The target is a bacterial DUF4375 domain-containing protein. Its binding site ran from loops around an aspartate to a helix bearing two tyrosines, and the starting design, an 81-residue minibinder, met it mainly through helices 1 and 2. Every structure and outcome here was computed, not measured.

Target sequence: MRLVEIKGLFEMDAGAPSPLIISNDTELVVCFYVDNEVMTDLSERNTGYEIGVVVIKFKGYLYYNFGLPGNETLRGHPYYKLGIKSFGFYELLDSDLINKLKQIEKVHPYYNAAKWDGFRHFILTFHDNMFECVSSEFDVIREEMSVYNKAYSVLSSIATKHL

Starting binder: MNPFLQRVTQDLYDDAMRELERLERAPASDRTEDELERLIRILRRTAFLALENGNDELAARARRALERAKAALERHRARRQ

Folding the sequences together gives this model.
Amino acid sequence: MRLVEIKGLFEMDAGAPSPLIISNDTELVVCFYVDNEVMTDLSERNTGYEIGVVVIKFKGYLYYNFGLPGNETLRGHPYYKLGIKSFGFYELLDSDLINKLKQIEKVHPYYNAAKWDGFRHFILTFHDNMFECVSSEFDVIREEMSVYNKAYSVLSSIATKHL
Amino acid sequence: MNPFLQRVTQDLYDDAMRELERLERAPASDRTEDELERLIRILRRTAFLALENGNDELAARARRALERAKAALERHRARRQ
């Protein structure tokens, strides 16, 4: 297994990313706050604090989980020795989770091993939780609105698309 | 005005106020300062969400709570020297 950090897309809010997960049978969307402006000293005047949200749409998802560990217990996670850190976005190559899911799928009469060549294991580390999923790809969208307003909009869009 | 988002905003504000009151009584420490910095971010976002929903009264309350949280942080920092 080898962990690769996905850089250059956003800087997660290390104080309060406040992730929201919106999913149904086919759609998986994760929304969280990002840093749009860095404050170096609270006693100094800044130009203002802007609200920035990243939306990640995971396409063709097969699995996700969301829960422990938080940042204070991340060192207890099996991926810690691979260099995982809080407030990051990663891909895990030669994924143990993908291998586990392949073993479950092998009982299917139409099992197709080649299907799995297109799937990737993604990980997001937040303040209190870790998110991970298995999907084919992702799209990143940046918004300037509250994460709750965006999540509501995402849910509405998913509902309309399936009607 | 979206009633679900209004309810979420009110709950966020109420939770933030309970946390602020707790932190104002907490001992000065690195943990208390980190928690106050996090709360300041939450309150800014709560005020913004209230404005997005057209709730000017709640936005004003969240802004006053934000200033109260900033003052608490400054007091805790002063005691740490």
């Amino acid at each position: 297994m080898r962990l690769v950090e996905i850089k250059g897309l956003f800087e997660m809010d290390a104080g309060a990313p406040s992730p929201l997960i919106i999913s149904n049978d086919t759609e998986l969307v994760v929304c969280f706050y990002v840093d749009n402006e860095v404050m170096t000293d609270l006693s100094e005047r800044n130009t203002g604090y802007e609200i920035g949200v990243v939306v990640i749409k995971f396409k063709g998802y097969l699995y996700y989980n969301f829960g422990l560990p938080g940042n204070e217990t991340l060192r207890g996670h099996p991926y810690y020795k691979l260099g995982i850190k809080s407030f990051g976005f990663y891909e895990l190559l030669d994924s143990d989770l993908i291998n586990k899911l392949k073993q479950i799928e092998k009982v299917h009469p139409y099992y197709n091993a080649a299907k799995w060549d297109g799937f990737r294991h993604f990980i997001l580390t937040f303040h209190d939780n870790m998110f991970e999923c298995v999907s084919s790809e992702f799209d990143v969208i940046r918004e300037e609105m509250s994460v709750y307003n965006k999540a509501y909009s995402v849910l509405s869009s998913i509902a309309t698309k399936h009607l | 005005m979206n009633p679900f988002l209004q309810r979420v905003t009110q709950d966020l504000y109420d939770d933030a106020m309970r946390e602020l009151e707790r932190l104002e009584r907490a001992p000065a420490s690195d943990r208390t300062e980190d928690e106050l910095e996090r709360l300041i971010r939450i309150l800014r976002r709560t005020a913004f969400l209230a404005l997005e929903n057209g709730n000017d009264e709640l936005a004003a309350r969240a802004r006053r709570a934000l200033e109260r949280a900033k003052a608490a942080l400054e007091r805790h920092r002063a005691r740490r020297q």

Each mutant was made from, and compared with, the best binder so far, called the template.

## Mutant 1

Three mutations in helix 2 came together: arginine 31 to glutamate, arginine 45 to glutamate and phenylalanine 48 to leucine. The arginines had formed salt bridges with the target's Glu72 and Asp13, respectively, and Phe48 had packed against its Ile51 and Met145. The predicted effect was strongly negative, with no reliable binding pose. Placing acids opposite acids probably contributed, though no mutation was isolated.

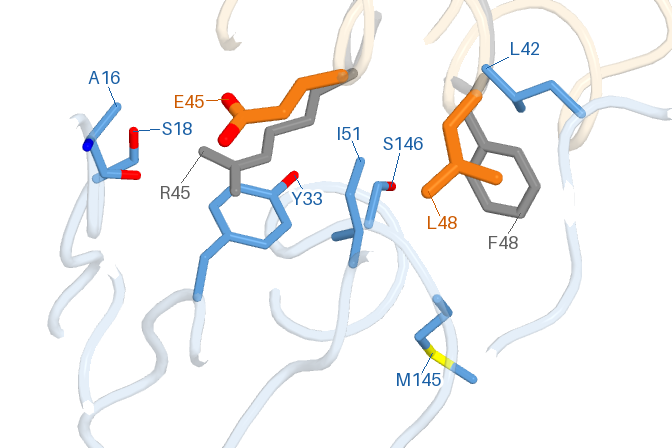
Arginine 45 to glutamate and phenylalanine 48 to leucine near target Tyr33, Ile51 and Met145, with old side chains gray, new ones orange and target residues blue. In every panel, a dashed line is a polar contact in that particular model; the text follows the consensus of the predictions, so the two can differ.

## Mutant 2

The mutations were arginine 44 to histidine and arginine 45 to tyrosine. Arg44 had rested on the target's Tyr49, while Arg45 had contacted its Asp13, Ala16, Tyr33 and Ile51. The pair was predicted to improve binding and became the template. His44 only grazed the target, but Tyr45 hydrogen-bonded to Asp13 and packed against Tyr33 and Ile51. A ring tipped with a hydroxyl plausibly suited this partly hydrophobic, partly acidic patch, although the mutations shared the credit.

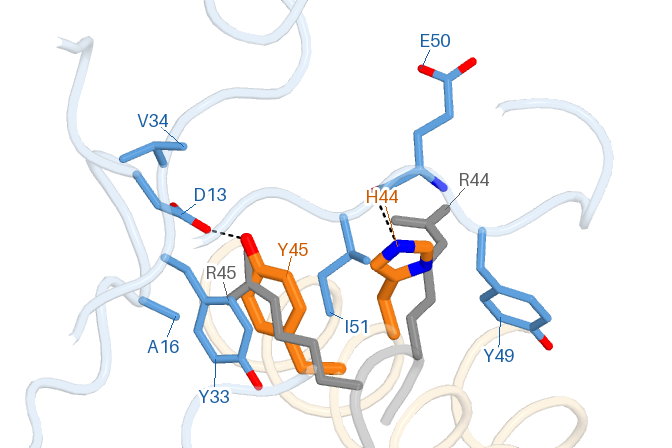
Arginine 44 to histidine and arginine 45 to tyrosine, with target Asp13, Tyr33, Tyr49 and Ile51.

## Mutant 3

This mutant combined valine 8 to alanine, arginine 41 to glutamine and phenylalanine 48 to glycine. Val8, in helix 1, had touched the target's Tyr148, Arg41 had paired with its Asp13, and Phe48 had covered its Ile51 and Met145. The combination was computed to be highly unfavorable and gave no dependable complex. Lost packing, lost charge or a glycine weakening the helix could each have mattered.

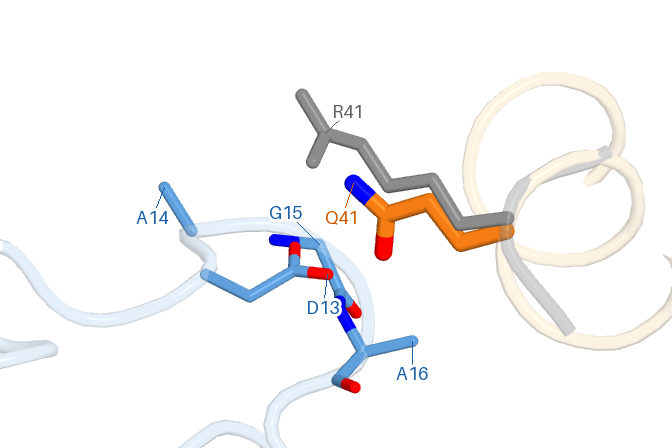
Arginine 41 to glutamine, overlaid on the template's pose near target Asp13 and Gly15.

## Mutant 4

Changing tyrosine 45 to phenylalanine removed the hydroxyl that had bonded to the target's Asp13. This was expected to reduce affinity sharply, and no convincing pose emerged. Since both arginine and tyrosine had worked here, the position apparently needed a hydrogen-bond donor as well as bulk.

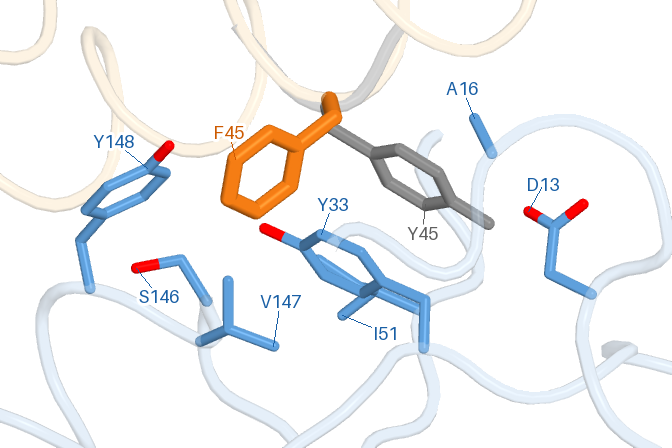
Tyrosine 45 to phenylalanine, overlaid on the template's pose near target Asp13, Tyr33 and Ile51.

## Mutant 5

The mutations were isoleucine 42 to leucine, leucine 51 to tyrosine and arginine 63 to isoleucine. Of these binder residues, Ile42 had brushed the target's Ala16, and the others had no lasting contact. The predicted effect was neutral, so the template stayed. Leu42 packed against Ala16 and Tyr51 grazed target Tyr49, but the binder's Glu52 lost its hydrogen bond to target Asn149, perhaps offsetting small gains.

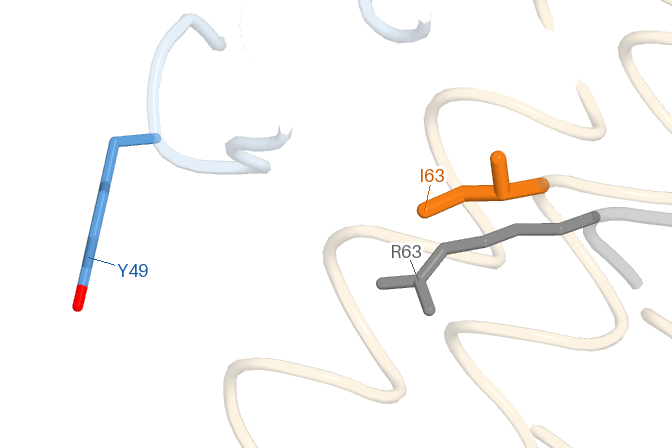
Arginine 63 to isoleucine, shown with target Tyr49.

## Mutant 6

The only mutation was arginine 41 to isoleucine, at a residue that had lain against the target's Asp13, Gly15 and Ala16 and formed a salt bridge with the aspartate. The mutant underperformed badly in silico, lacking a credible pose. A short, branched hydrocarbon presumably could replace neither arginine's reach nor its charge.

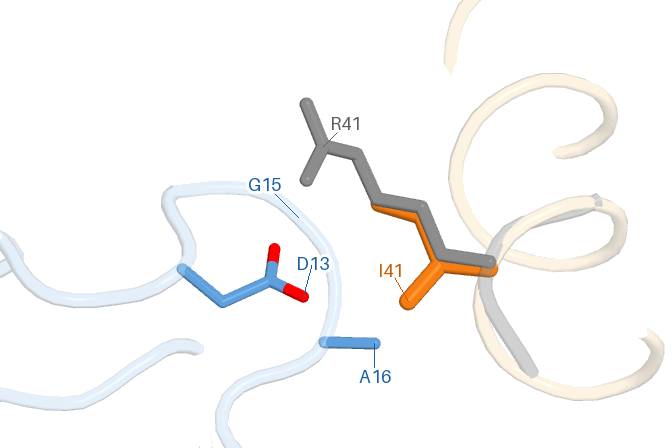
Arginine 41 to isoleucine, overlaid on the template's pose near target Asp13, Gly15 and Ala16.

## Mutant 7

Leucine 12 to glutamine accompanied histidine 44 to arginine and phenylalanine 48 to valine. Leu12 had packed against the target's Tyr148, His44 had skimmed its Gly48 and Glu50, and Phe48 had contacted its Ile51, Met145 and Ser146. Predicted binding was essentially unchanged, and the template was retained. Gln12 hardly reached Tyr148, Arg44 rested on Gly48, and Val48 packed against Tyr49 and Ile51. Position 48 evidently did not require an aromatic ring.

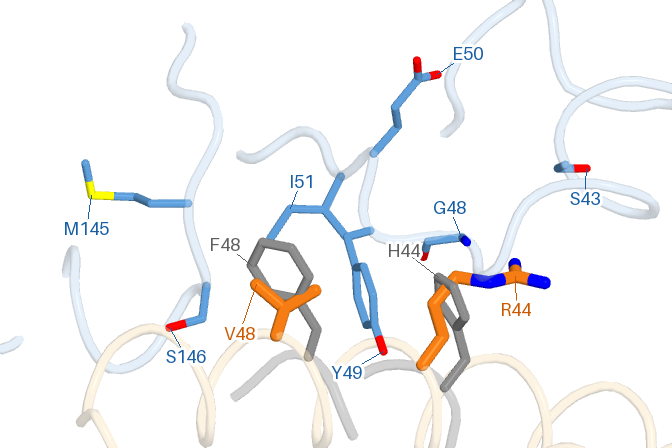
Histidine 44 to arginine and phenylalanine 48 to valine, with target Gly48, Tyr49, Ile51 and Met145.

## Mutant 8

This mutant carried asparagine 2 to valine, arginine 41 to asparagine and isoleucine 42 to leucine. Asn2, near the N-terminus, had touched the target's Tyr152, while Arg41 and Ile42 had faced its Asp13–Ala16 stretch. The set was predicted to impair binding severely and left the pose uncertain. Losing Arg41 was the likeliest cause, given mutant 6 and the tolerance of Leu42 in mutant 5.

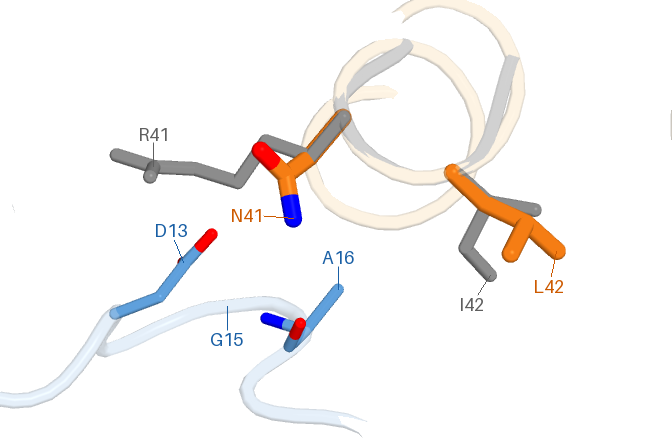
Arginine 41 to asparagine and isoleucine 42 to leucine, overlaid on the template's pose near target Asp13 and Ala16.

## Mutant 9

Arginine 63 to isoleucine was tried alone, at a helix 3 position without persistent target contact. It was computed to be neutral and was not kept. Ile63 also stayed clear of the target, which probably explained the indifference.

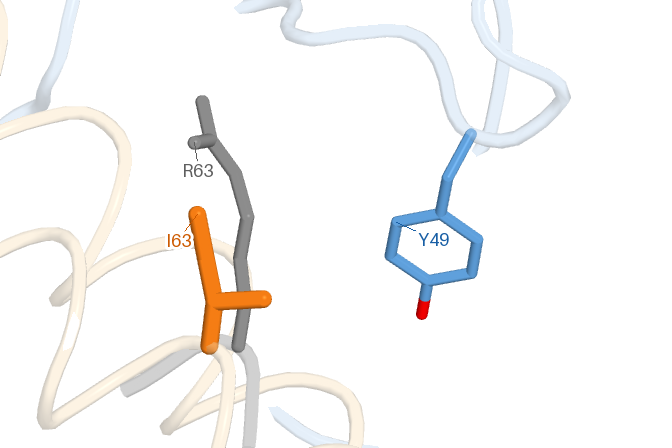
The single mutation arginine 63 to isoleucine, shown with target Tyr49.

## Mutant 10

Arginine 38 to tyrosine was paired with arginine 41 to alanine. Arg38 had contacted the target's Gly15 and His127 and formed a salt bridge with its Asp128, and Arg41 had bridged to its Asp13. Affinity was expected to fall steeply, and no trustworthy pose remained. Removing both charges probably left these aspartates poorly matched, but Arg38's own importance was unresolved.

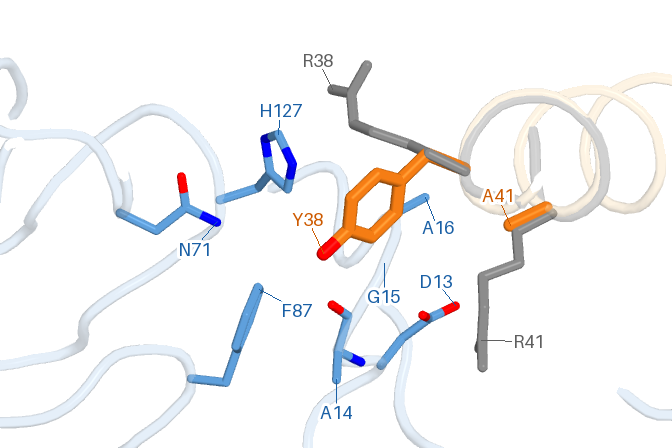
Arginine 38 to tyrosine and arginine 41 to alanine, overlaid on the template's pose near target Asp13, Gly15 and His127.

## Mutant 11

The mutations were arginine 31 to tyrosine, leucine 51 to methionine and glutamate 52 to glutamine. Arg31 had paired with the target's Glu72, Leu51 had lacked a stable contact, and Glu52 had hydrogen-bonded to the target's Ser146 and Asn149. The predicted effect was strongly negative, without a well-defined complex. Disturbing either polar anchor could have been responsible.

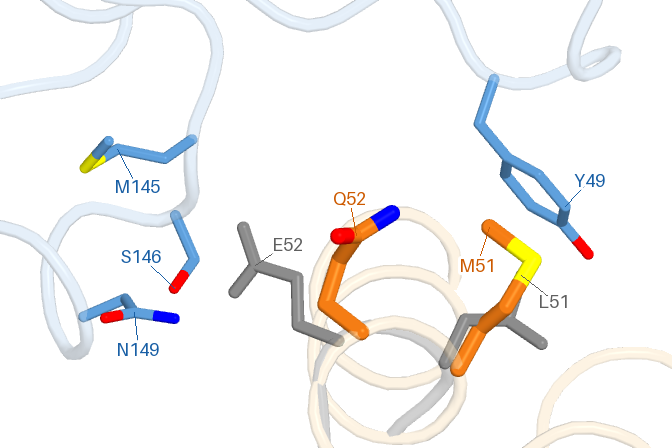
Leucine 51 to methionine and glutamate 52 to glutamine, overlaid on the template's pose near target Tyr49, Ser146 and Asn149.

## Mutant 12

Glutamate 52 to glutamine was then made alone. The carboxylate had bonded to the backbone and side chain of the target's Ser146 and to its Asn149. The mutation was computed to be highly unfavorable, again with no reliable pose, and was enough to account for mutant 11. Glutamine preserves the size but loses the charge and swaps an acceptor for a donor, which likely broke this network.

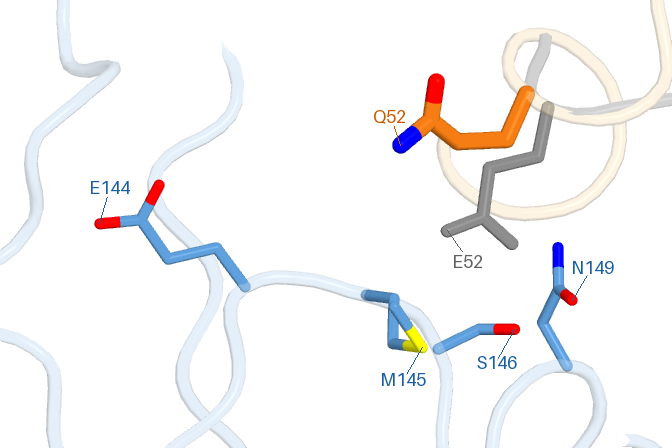
Glutamate 52 to glutamine, overlaid on the template's pose near target Met145, Ser146 and Asn149.

## Mutant 13

Leucine 49 to glutamine altered a helix 2 residue that had packed against the target's Ser146 and Tyr148. It was expected to enhance affinity and became the template. Gln49 kept that packing and added a hydrogen bond to Ser146, while the binder's Asn2 and Asn53 gained bonds to target Tyr152 and Asn149, respectively. An amide seemed to suit the serine better than a hydrocarbon had.

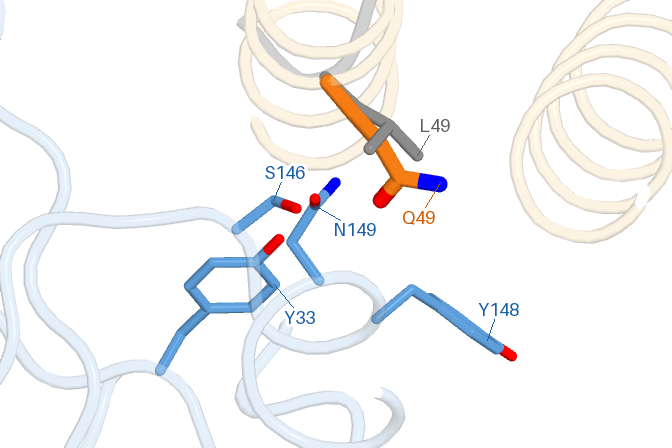
Leucine 49 to glutamine, with target Ser146, Tyr148 and Asn149.

## Mutant 14

Arginine 41 to histidine joined two reversions, histidine 44 to arginine and tyrosine 45 to arginine. In this template, Arg41 had bridged to the target's Asp13 and Asp35, His44 had packed against its Thr47 and Tyr49, and Tyr45 had bonded to its Asp13. The mutant underperformed in silico and was dropped. His41 retained only Gly15, Arg44 made glancing contacts, and Arg45 regained its salt bridge with Asp13. That bridge may have partly compensated for losing Arg41, since a pose survived.

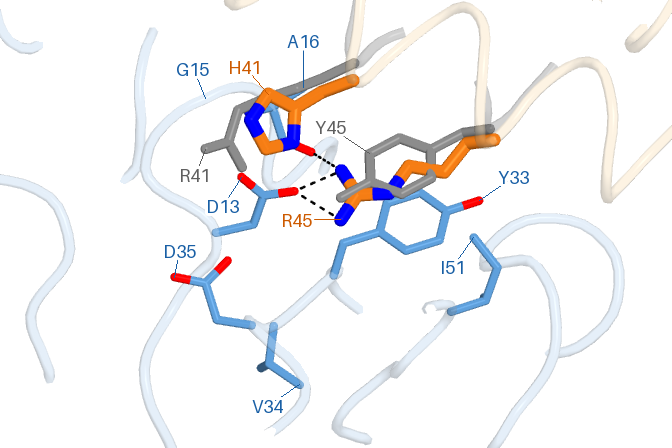
Arginine 41 to histidine and tyrosine 45 to arginine, with target Asp13, Gly15, Tyr33 and Asp35.

## Mutant 15

Valine 8 to lysine replaced a helix 1 side chain that had sat against the target's Tyr148. It was predicted to impair binding greatly, with no convincing pose. A long, charged residue probably fitted poorly into this hydrophobic contact.

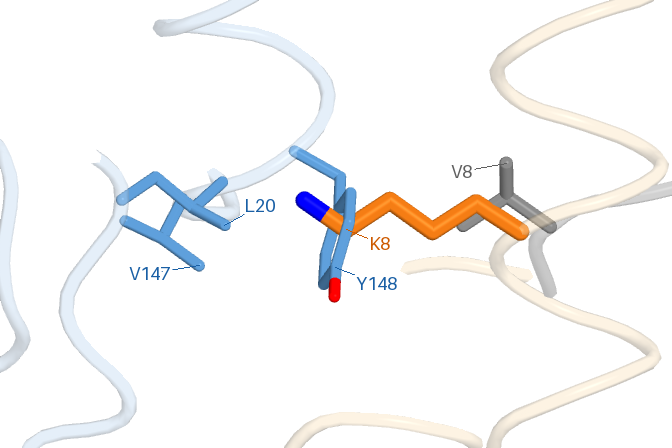
Valine 8 to lysine, overlaid on the template's pose near target Val147 and Tyr148.

## Mutant 16

Phenylalanine 48 to valine came with leucine 66 to phenylalanine and lysine 70 to isoleucine. Phe48 had packed against the target's Ile51 and Met145, while the two helix 3 residues had no sustained contact. The mutant outperformed the template in silico and replaced it. Val48 and the binder's Leu51 both packed against target Tyr49, Phe66 brushed target Met39, and Ile70 stayed clear. Arg38 lost its bond to the target's Gly15 backbone. Closer packing around Tyr49 may have helped, but Val48 had also appeared in the neutral mutant 7, and no mutation could be credited alone.

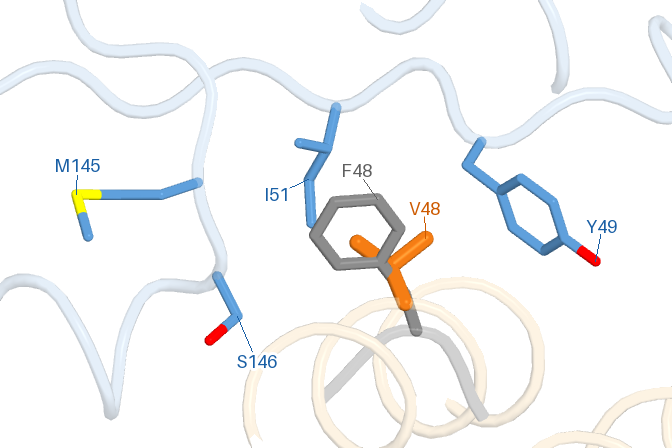
Phenylalanine 48 to valine, with target Tyr49, Ile51 and Met145.

## What the predictions favored

Mutant 16 was the best design, with a confidently modelled interface and far better predicted binding than the start. It carried His44, Tyr45, Val48, Gln49, Phe66 and Ile70.

Final binder: MNPFLQRVTQDLYDDAMRELERLERAPASDRTEDELERLIRILHYTAVQALENGNDELAARARRAFERAIAALERHRARRQ

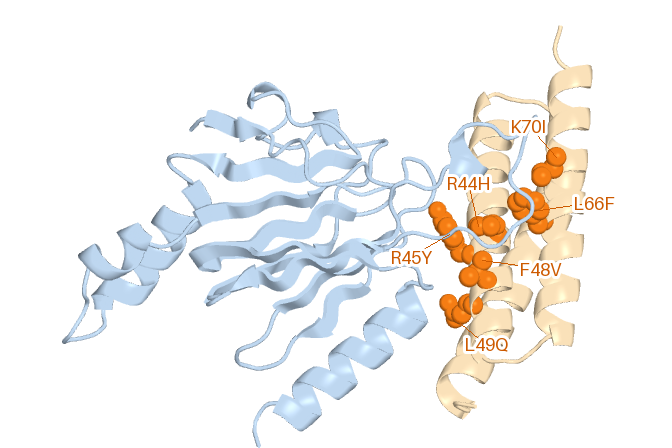
The final complex, with the target pale blue, the binder pale orange and side chains differing from the start as orange spheres.

The predictions favored a polar framework on helix 2: arginine at 41 and a bulky donor at 45 facing the target's Asp13, with glutamine at 49 and glutamate at 52 facing its Ser146 region. Hydrophobic packing completed the interface, with Val8 against target Tyr148 and valine or phenylalanine at 48 against target Ile51. The binder's Arg31 and Arg38 kept their salt bridges but were never tested alone, and position 63 mattered little. The mutations to avoid were those that removed Arg41, left position 45 without a donor, neutralized Glu52 or put lysine at position 8.